# Mutating a nanobody against a Leptospiraceae SRPBCC domain-containing protein

The target is an SRPBCC domain-containing protein from a Leptospiraceae bacterium.

Target sequence: MNRNLRFEKQFRRSPEEAYRWFSDPARLERWFFPVHWCVTNIVFEDRPGGRFEVHLRPANGGPYAQESSATMQSENIKHASNDGMSVLGRIREADYGKRLSFSWRWRGPMEHWPETMVQIDFERIDTGCLVIVNQGLFESAEQEEAHVQGWNEAFVHLKDEGVID

Starting nanobody, numbered sequentially along the chain: QVQLVESGGGLVQAGGSLRLSCAASGSVLLIGAMGWYRQAPGKERELVAAIDRISGITYYADSVKGRFTISRDNAKNTVYLQMNSLKPEDTAVYYCAAQSMFSSKLYWGQGTQVTVSS

Predicted structure:
Amino acid sequence: MNRNLRFEKQFRRSPEEAYRWFSDPARLERWFFPVHWCVTNIVFEDRPGGRFEVHLRPANGGPYAQESSATMQSENIKHASNDGMSVLGRIREADYGKRLSFSWRWRGPMEHWPETMVQIDFERIDTGCLVIVNQGLFESAEQEEAHVQGWNEAFVHLKDEGVID
Amino acid sequence: QVQLVESGGGLVQAGGSLRLSCAASGSVLLIGAMGWYRQAPGKERELVAAIDRISGITYYADSVKGRFTISRDNAKNTVYLQMNSLKPEDTAVYYCAAQSMFSSKLYWGQGTQVTVSS
Repeated sequence: MNRNLRFEKQFRRSPEEAYRWFSDPARLERWFFPVHWCVTNIVFEDRPGGRFEVHLRPANGGPYAQESSATMQSENIKHASNDGMSVLGRIREADYGKRLSFSWRWRGPMEHWPETMVQIDFERIDTGCLVIVNQGLFESAEQEEAHVQGWNEAFVHLKDEGVID
Repeated sequence: QVQLVESGGGLVQAGGSLRLSCAASGSVLLIGAMGWYRQAPGKERELVAAIDRISGITYYADSVKGRFTISRDNAKNTVYLQMNSLKPEDTAVYYCAAQSMFSSKLYWGQGTQVTVSS
């Protein structure tokens, strides 16, 4: 009935440091993107009412990059340079090291999806921090599945940074 | 959650033409690109043509450039492969593939046989 997603991730960082991985544009640029996209710009004004913006372009190789060679980064990929997408939102809660929440609305190919809310809770545990991500409500299974896929791919990047298991 | 159904395969003489269709259903807005792979007996599956769902930009393997045309009908969630000037070396099972916009996941059709007789 209610369509939302929830992730629980154990960070090898204090709650304050884990909070910065979700709120610092320099850190976000290293992990906060789905496969086939790269970050071109992030705005994160870490305060209630502040802007949240993630701007993306297709990565080199694009959707066809199963054959990762220089040839597959051909002239066709160069012609796709104007195909961006963005997430825009406003910070609702910015309780350092405890909670971060913001609205989430797509611009570009997915702009028909309605706005959702993201809430991230940071709980101190013996080994660092338990980070709990909730997002919703989604109007369709398709919207939900897309966001689950996007978060899972971003978490792979964050694991590669050595921040989560 | 994405299903792909191919049609249009068959037997054709060299120099002839065929038009393949692939209809997508299910979570179709997850699809970032669609295309066609082929696999000849004893060979590895190779990418033949692809089209980006959003930009419309196309890719073609060198072996089919100028002879094959990929196109789309986004209203029907369908891609087409027009295959002209067919050669015996084009004989293969042709698989429709769709790539997720947000992950490396590929969705595959069951394949359709194309046979080009000399």

Every structure and binding outcome here comes from computation, with nothing measured.

## Step 1: S27Y and F102W

With S27Y and F102W, the nanobody is expected to be a weaker binder than the starting design, our first reference. In CDR1, S27 only grazes target E142 and E145, while CDR3's F102 sits among target P34, M85, M110, W113 and A146. Both replacements add bulk, but the variant has no reliable pose, so neither can be singled out. The reference stays.

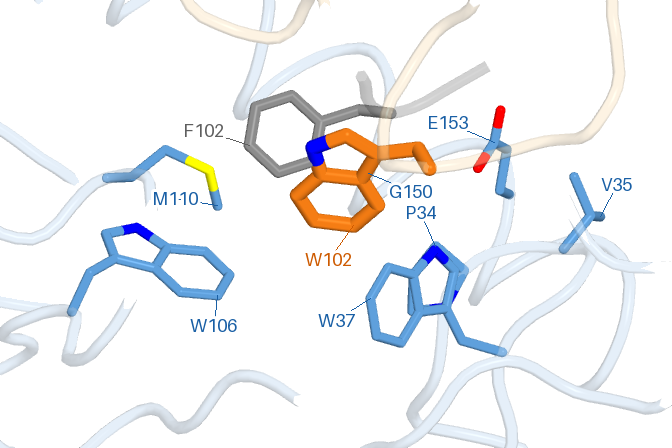
F102W near target P34, W37, W106 and M110, with the old side chain gray, the new one orange and target residues blue. Throughout, dashed lines are the polar contacts of just the one model drawn; the text follows the consensus of the predictions, so the two can differ.

## Step 2: V28Y and S104L

V28Y with S104L is predicted to destabilize the complex. Both positions are peripheral: V28 brushes target E142, and S104 brushes target V35, H36, Q66 and E153. Larger, hydrophobic side chains may suit these mostly polar surroundings poorly, though the pose is too uncertain to tell. Both are dropped.

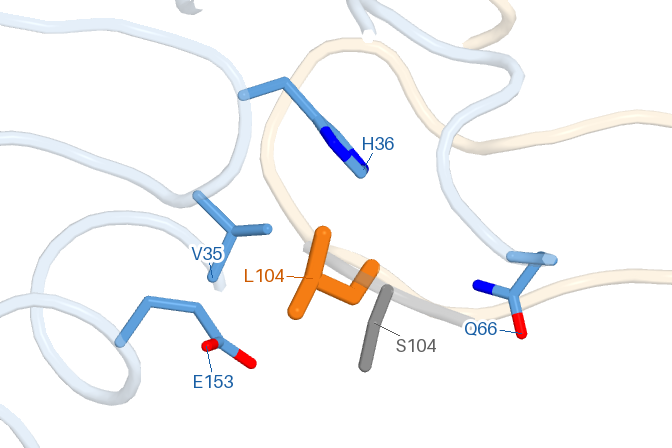
S104L laid onto the earlier pose, near target V35, H36, Q66 and E153.

## Step 3: F102W and L106R

Combining F102W with L106R gives what is expected to be a stronger binder. W102 keeps the contacts with target M85, M110, W113 and A146, and trades P34 for W106, a plausible fit for a broad indole ring among methionines and tryptophans. Binder L106 hardly reaches target Q66, whereas R106 forms a salt bridge with target E67.

Elsewhere, V28 gains a backbone hydrogen bond to target E142, Y59 meets target Y64, and K65 meets target E75. The mutations share the credit, and both enter the reference.

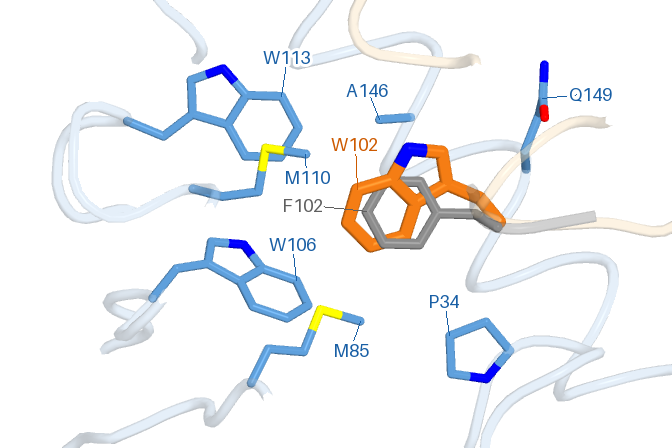
F102W among target M85, W106, M110, W113 and A146.

## Step 4: S27Y

S27Y alone is predicted to stabilize the complex. Serine touches only target E142, while tyrosine lies along A141, E142 and E145, probably covering more of that helix with its ring. Binder L29 also picks up target W113, and K65 loses target E75. Y27 is carried forward.

This design differs from the step 1 variant only by L106R, so the value of the two aromatics appears to depend on their background.

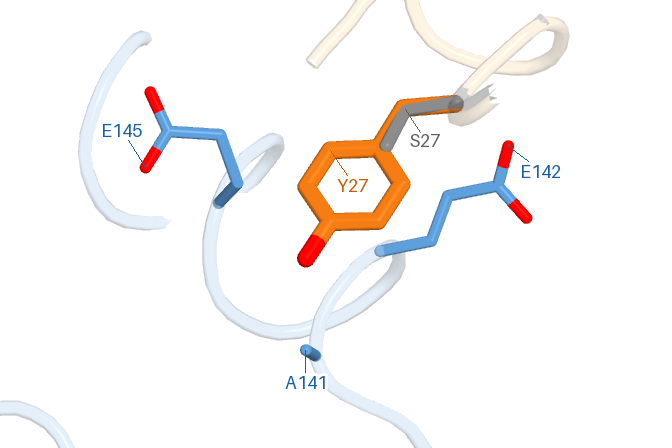
S27Y beside target A141, E142 and E145.

## Step 5: Y27S and W102F

Reverting both aromatics, Y27S and W102F, is predicted to destabilize the complex greatly. S27 gives up target A141 and E145. F102 regains target P34 but loses M110 and Q149. V28 also loses its backbone hydrogen bond to target E142, and L29 shifts from target W113 to H112.

R106 is still present, so it evidently cannot sustain the gains alone. The reference keeps Y27 and W102.

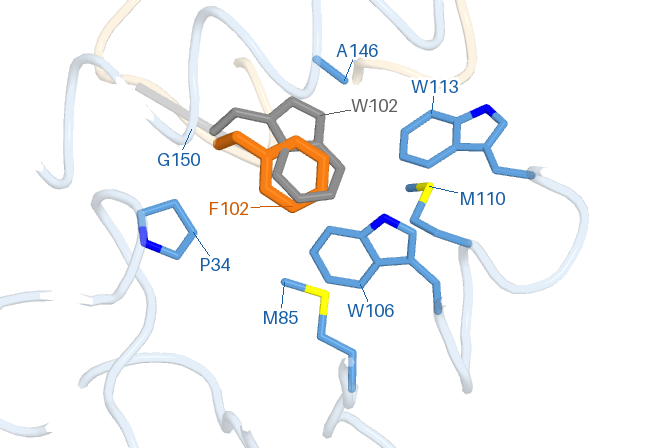
W102F among target P34, M85, W106, M110 and W113.

## Step 6: Y59I and M101I

The variant carrying Y59I and M101I is expected to be a weaker binder. In CDR2, Y59 rests against target Y64 and hydrogen bonds to the backbone of target G61. Isoleucine keeps Y64 and reaches target M72, but has no hydroxyl for that bond.

In CDR3, I101 preserves the backbone hydrogen bond to target W37 and the contact with M110, and adds packing against W37. W102 gains target P34, while framework L47 loses target E67. Either mutation could be responsible, and neither is kept.

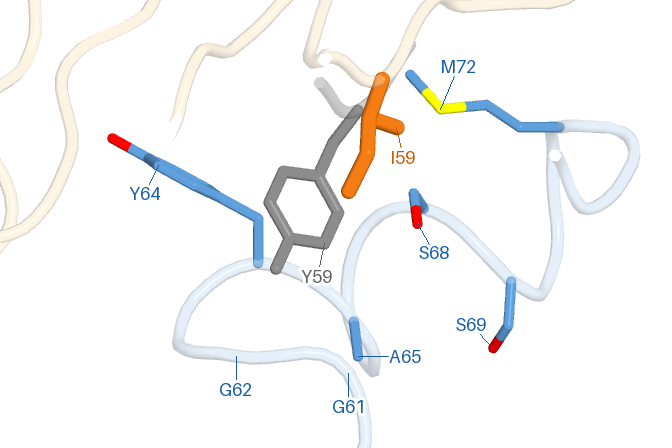
Y59I near target G61, Y64 and M72.

## Step 7: S55N

S55N leaves predicted stability essentially unchanged. Serine and asparagine both just skim target D83, so this CDR2 position seems too peripheral for a modest polar swap to matter. The reference retains S55.

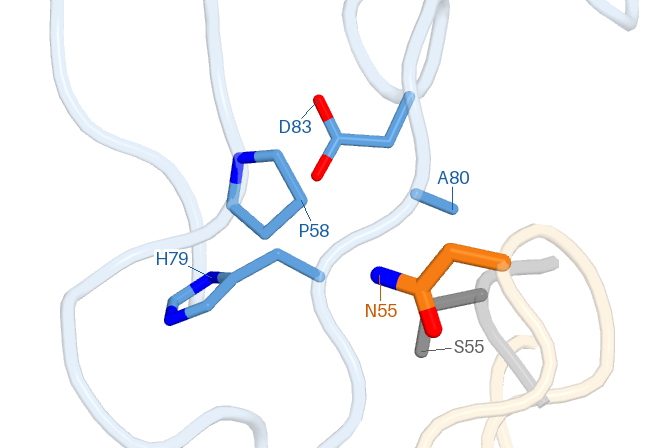
S55N near target H79, A80 and D83.

## Step 8: S100Y

A much weaker binder is expected from S100Y. In the reference, this CDR3 serine hydrogen bonds to Q149 on the target helix. The variant cannot be placed reliably, but a reasonable inference is that tyrosine is too large to put its hydroxyl where serine's sits. S100 stays.

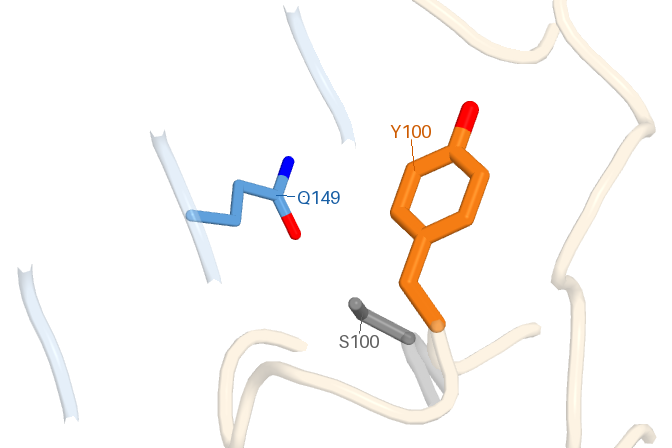
S100Y laid onto the earlier pose, beside target Q149.

## Step 9: Y27R and S103Y

Together, Y27R and S103Y are predicted to destabilize the complex severely. R27 forms a salt bridge with target E145, replacing tyrosine's broad contact with the helix. In CDR3, S103 hydrogen bonds to target Q149 and nestles against Q149 and E153, whereas Y103 ends up by target W37, P58 and P63.

The wider interface shifts too. I54 and W102 gain target W37, but V28 and L29 lose their backbone hydrogen bonds to target E142, and Q99 loses its bond to target H36. The new salt bridge apparently cannot offset this rearrangement, and both mutations are dropped.

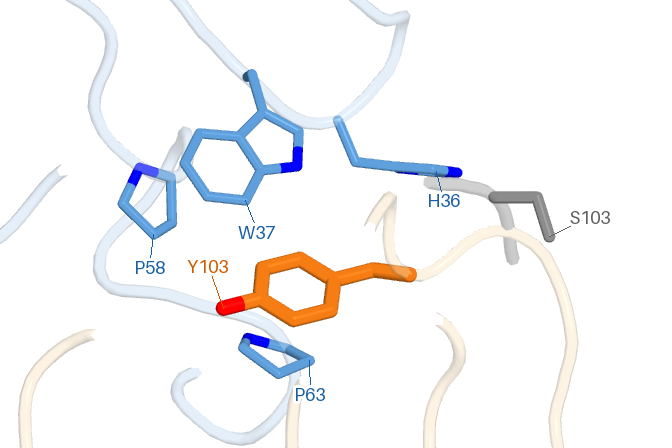
S103Y near target H36, W37, P58 and P63, with the old binder laid onto the new pose.

## Step 10: L29M and T58R

With L29M and T58R, expected binding is about the same. M29 swaps target W113 for M110 while keeping the contact and backbone hydrogen bond with E142. T58 only grazes target T71, and R58 likewise only grazes M72, E75 and N76, forming no salt bridge. Binder Q1 gains a hydrogen bond to target E145, to no clear overall effect. The reference is unchanged.

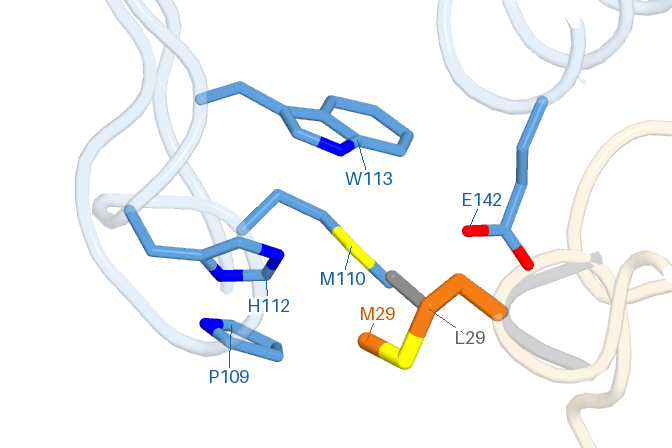
L29M near target M110, W113 and E142.

## Step 11: Y27R and S103V

Pairing Y27R with S103V is expected to make a far weaker binder, and no dependable pose emerges. Valine is compact but cannot reproduce serine's side-chain hydrogen bond to target Q149, and the tyrosine ring along target A141, E142 and E145 is gone too. As in step 9, the two changes cannot be separated. Neither is kept.

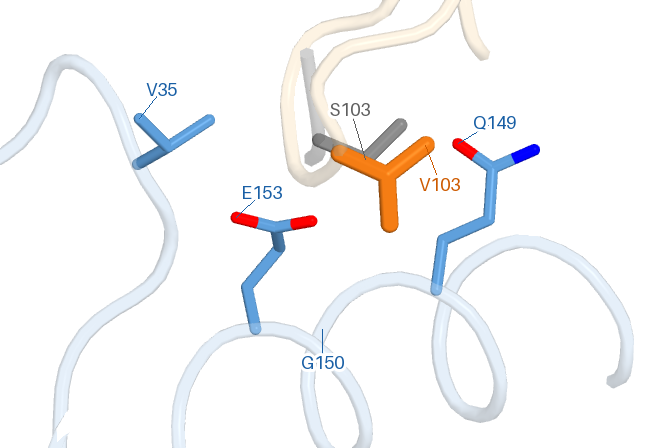
S103V laid onto the earlier pose, near target V35, Q149 and E153.

## Step 12: G56K and S103N

A large predicted destabilization follows G56K with S103N. G56 has no consistent target contact, although replacing a glycine could strain CDR2. Asparagine can hydrogen bond, but may be too long for serine's spot beside target Q149 and E153. Without a trustworthy pose, both ideas remain guesses. The reference stays.

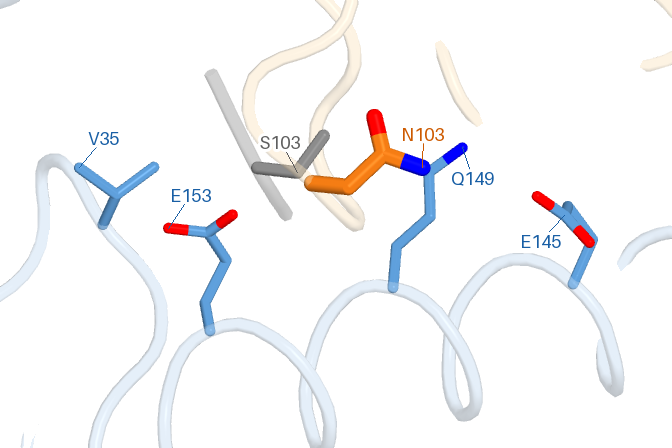
S103N laid onto the earlier pose, near target V35, Q149 and E153.

## Step 13: L29S and M34I

L29S plus M34I is predicted to stabilize the complex. S29 gives up leucine's contact with target W113, but keeps the backbone hydrogen bond to target E142 and adds a side-chain one. A hydroxyl is a natural partner for that carboxylate. M34 has no regular target contact and I34 only brushes target Y64, so any contribution there may be indirect.

Q1 now hydrogen bonds to target E145, T58 bonds to target N76, and Q99 settles against target H36. Y59 loses its bond to target G61, which suggests that bond alone does not explain step 6. Both mutations join the reference, with their separate effects unknown.

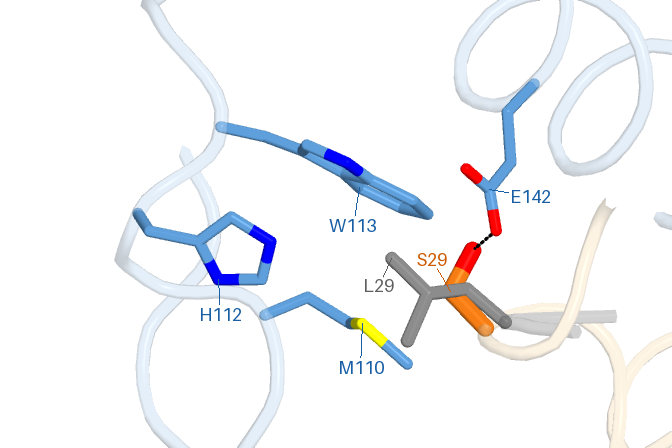
L29S near target M110, W113 and E142.

## Step 14: L30F and T58I

The L30F and T58I variant is expected to be a much weaker binder. L30 fits against target E145 and A146, and phenylalanine extends that contact to E142 and Q149. I58 cannot make threonine's hydrogen bond to target N76 and loses steady contact altogether.

Meanwhile, S29 loses its packing against target E142, I54 moves from target P109 to P58 and P63, and M101 trades target M85 for W37. The larger ring may be nudging the loops out of place, though T58I could also contribute. Both are dropped.

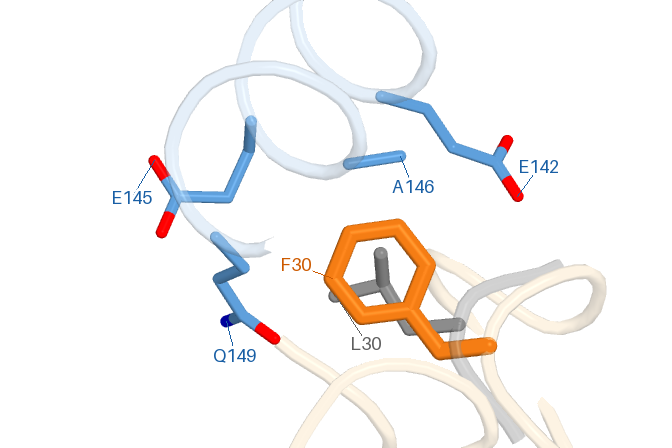
L30F against target E142, E145, A146 and Q149.

## Step 15: L30N and I57V

Introducing L30N and I57V is predicted to destabilize the complex sharply, leaving no reliable pose. Asparagine puts a polar amide where leucine covers target E145 and A146, and valine shortens the CDR2 side chain that meets target I77. Lost hydrophobic contact at either site is a plausible cause. The reference keeps L30 and I57.

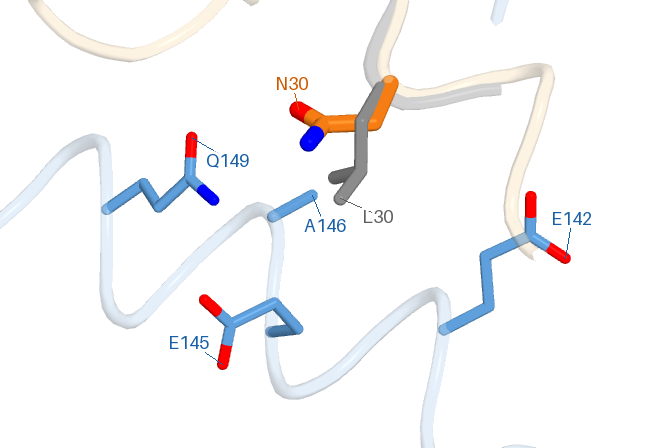
L30N laid onto the earlier pose, near target E145 and A146.

## Step 16: S55N

On the current reference, S55N is expected to bind about equally well. Serine lightly touches target A80 and D83, and asparagine only D83. T58 loses its hydrogen bond to target N76 without an evident cost, so that bond alone probably does not explain step 14. S55 stays.

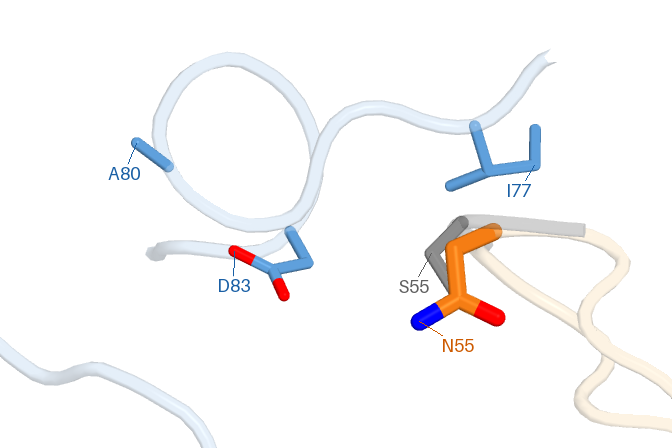
S55N near target I77, A80 and D83.

## Step 17: S103R

S103R by itself is predicted to destabilize the complex greatly. Nearby target E153 might look like a salt-bridge partner, but the variant has no credible pose. This step isolates position 103, and it agrees with the paired tyrosine, valine and asparagine variants: the site probably needs both serine's small size and its hydrogen bond to target Q149. S103 is retained.

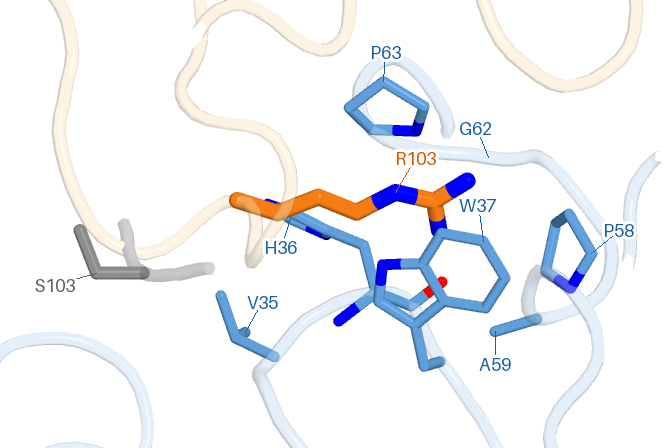
S103R laid onto the earlier pose, near target V35, H36, W37 and P63.

## Step 18: L30K and I34S

With L30K and I34S, a far weaker binder is expected, and the pose is again uncertain. Lysine offers a charge to an acidic helix, but removes leucine's branched hydrophobic surface from target E145 and A146. I34 scarcely meets target Y64, so serine there might instead disturb the nanobody's own core. The contacts cannot settle which matters more, and neither mutation is kept.

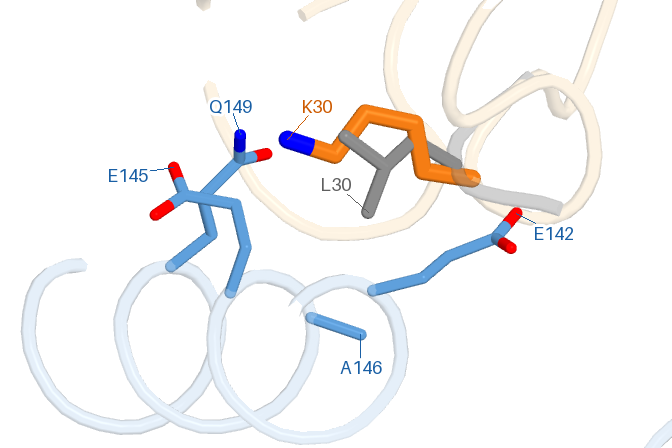
L30K laid onto the earlier pose, near target E142, E145, A146 and Q149.

## The final design and what the target wants

The best design is the reference from step 13, carrying S27Y, L29S, M34I, F102W and L106R. It has a confidently modelled interface and is expected to be a much stronger binder than the start.

Final sequence: QVQLVESGGGLVQAGGSLRLSCAASGYVSLIGAIGWYRQAPGKERELVAAIDRISGITYYADSVKGRFTISRDNAKNTVYLQMNSLKPEDTAVYYCAAQSMWSSKRYWGQGTQVTVSS

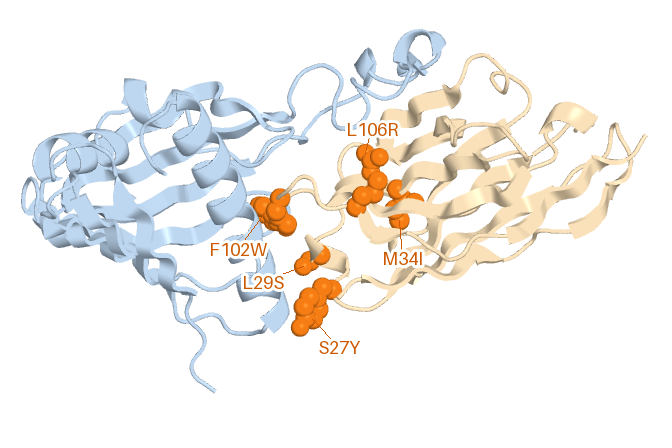
The final complex, with the target pale blue, the binder pale orange and side chains that differ from the start as orange spheres.

The predictions favor a CDR3 that sets a large aromatic, W102, among target P34, M85, W106, M110, W113 and A146, with M101 alongside bonding through its backbone to target W37. Around these they favor small hydroxyl side chains, S100 and S103, which join Y107 in hydrogen bonding to target Q149. Positive charge is favored where it makes a salt bridge within this pose: R106 to target E67, and K105 to target E145.

Along the target helix, the predictions favor Y27 over A141, E142 and E145, backbone hydrogen bonds from positions 28 and 29 to E142, and L30 against E145 and A146. S29 adds a fitting hydroxyl, though it was only tried alongside I34. In CDR2, the favored design keeps hydrophobic contacts from I54 to target P109, I57 to target I77, and Y59 to target Y64 and M72, while position 55 tolerates serine or asparagine.

The predictions argue most clearly against bulk at 100 and against replacing S103. They also disfavor every variant with a replacement for L30 or with arginine at 27, although those always carried a second mutation. On this target, a nearby glutamate is not enough reason to add a positive charge.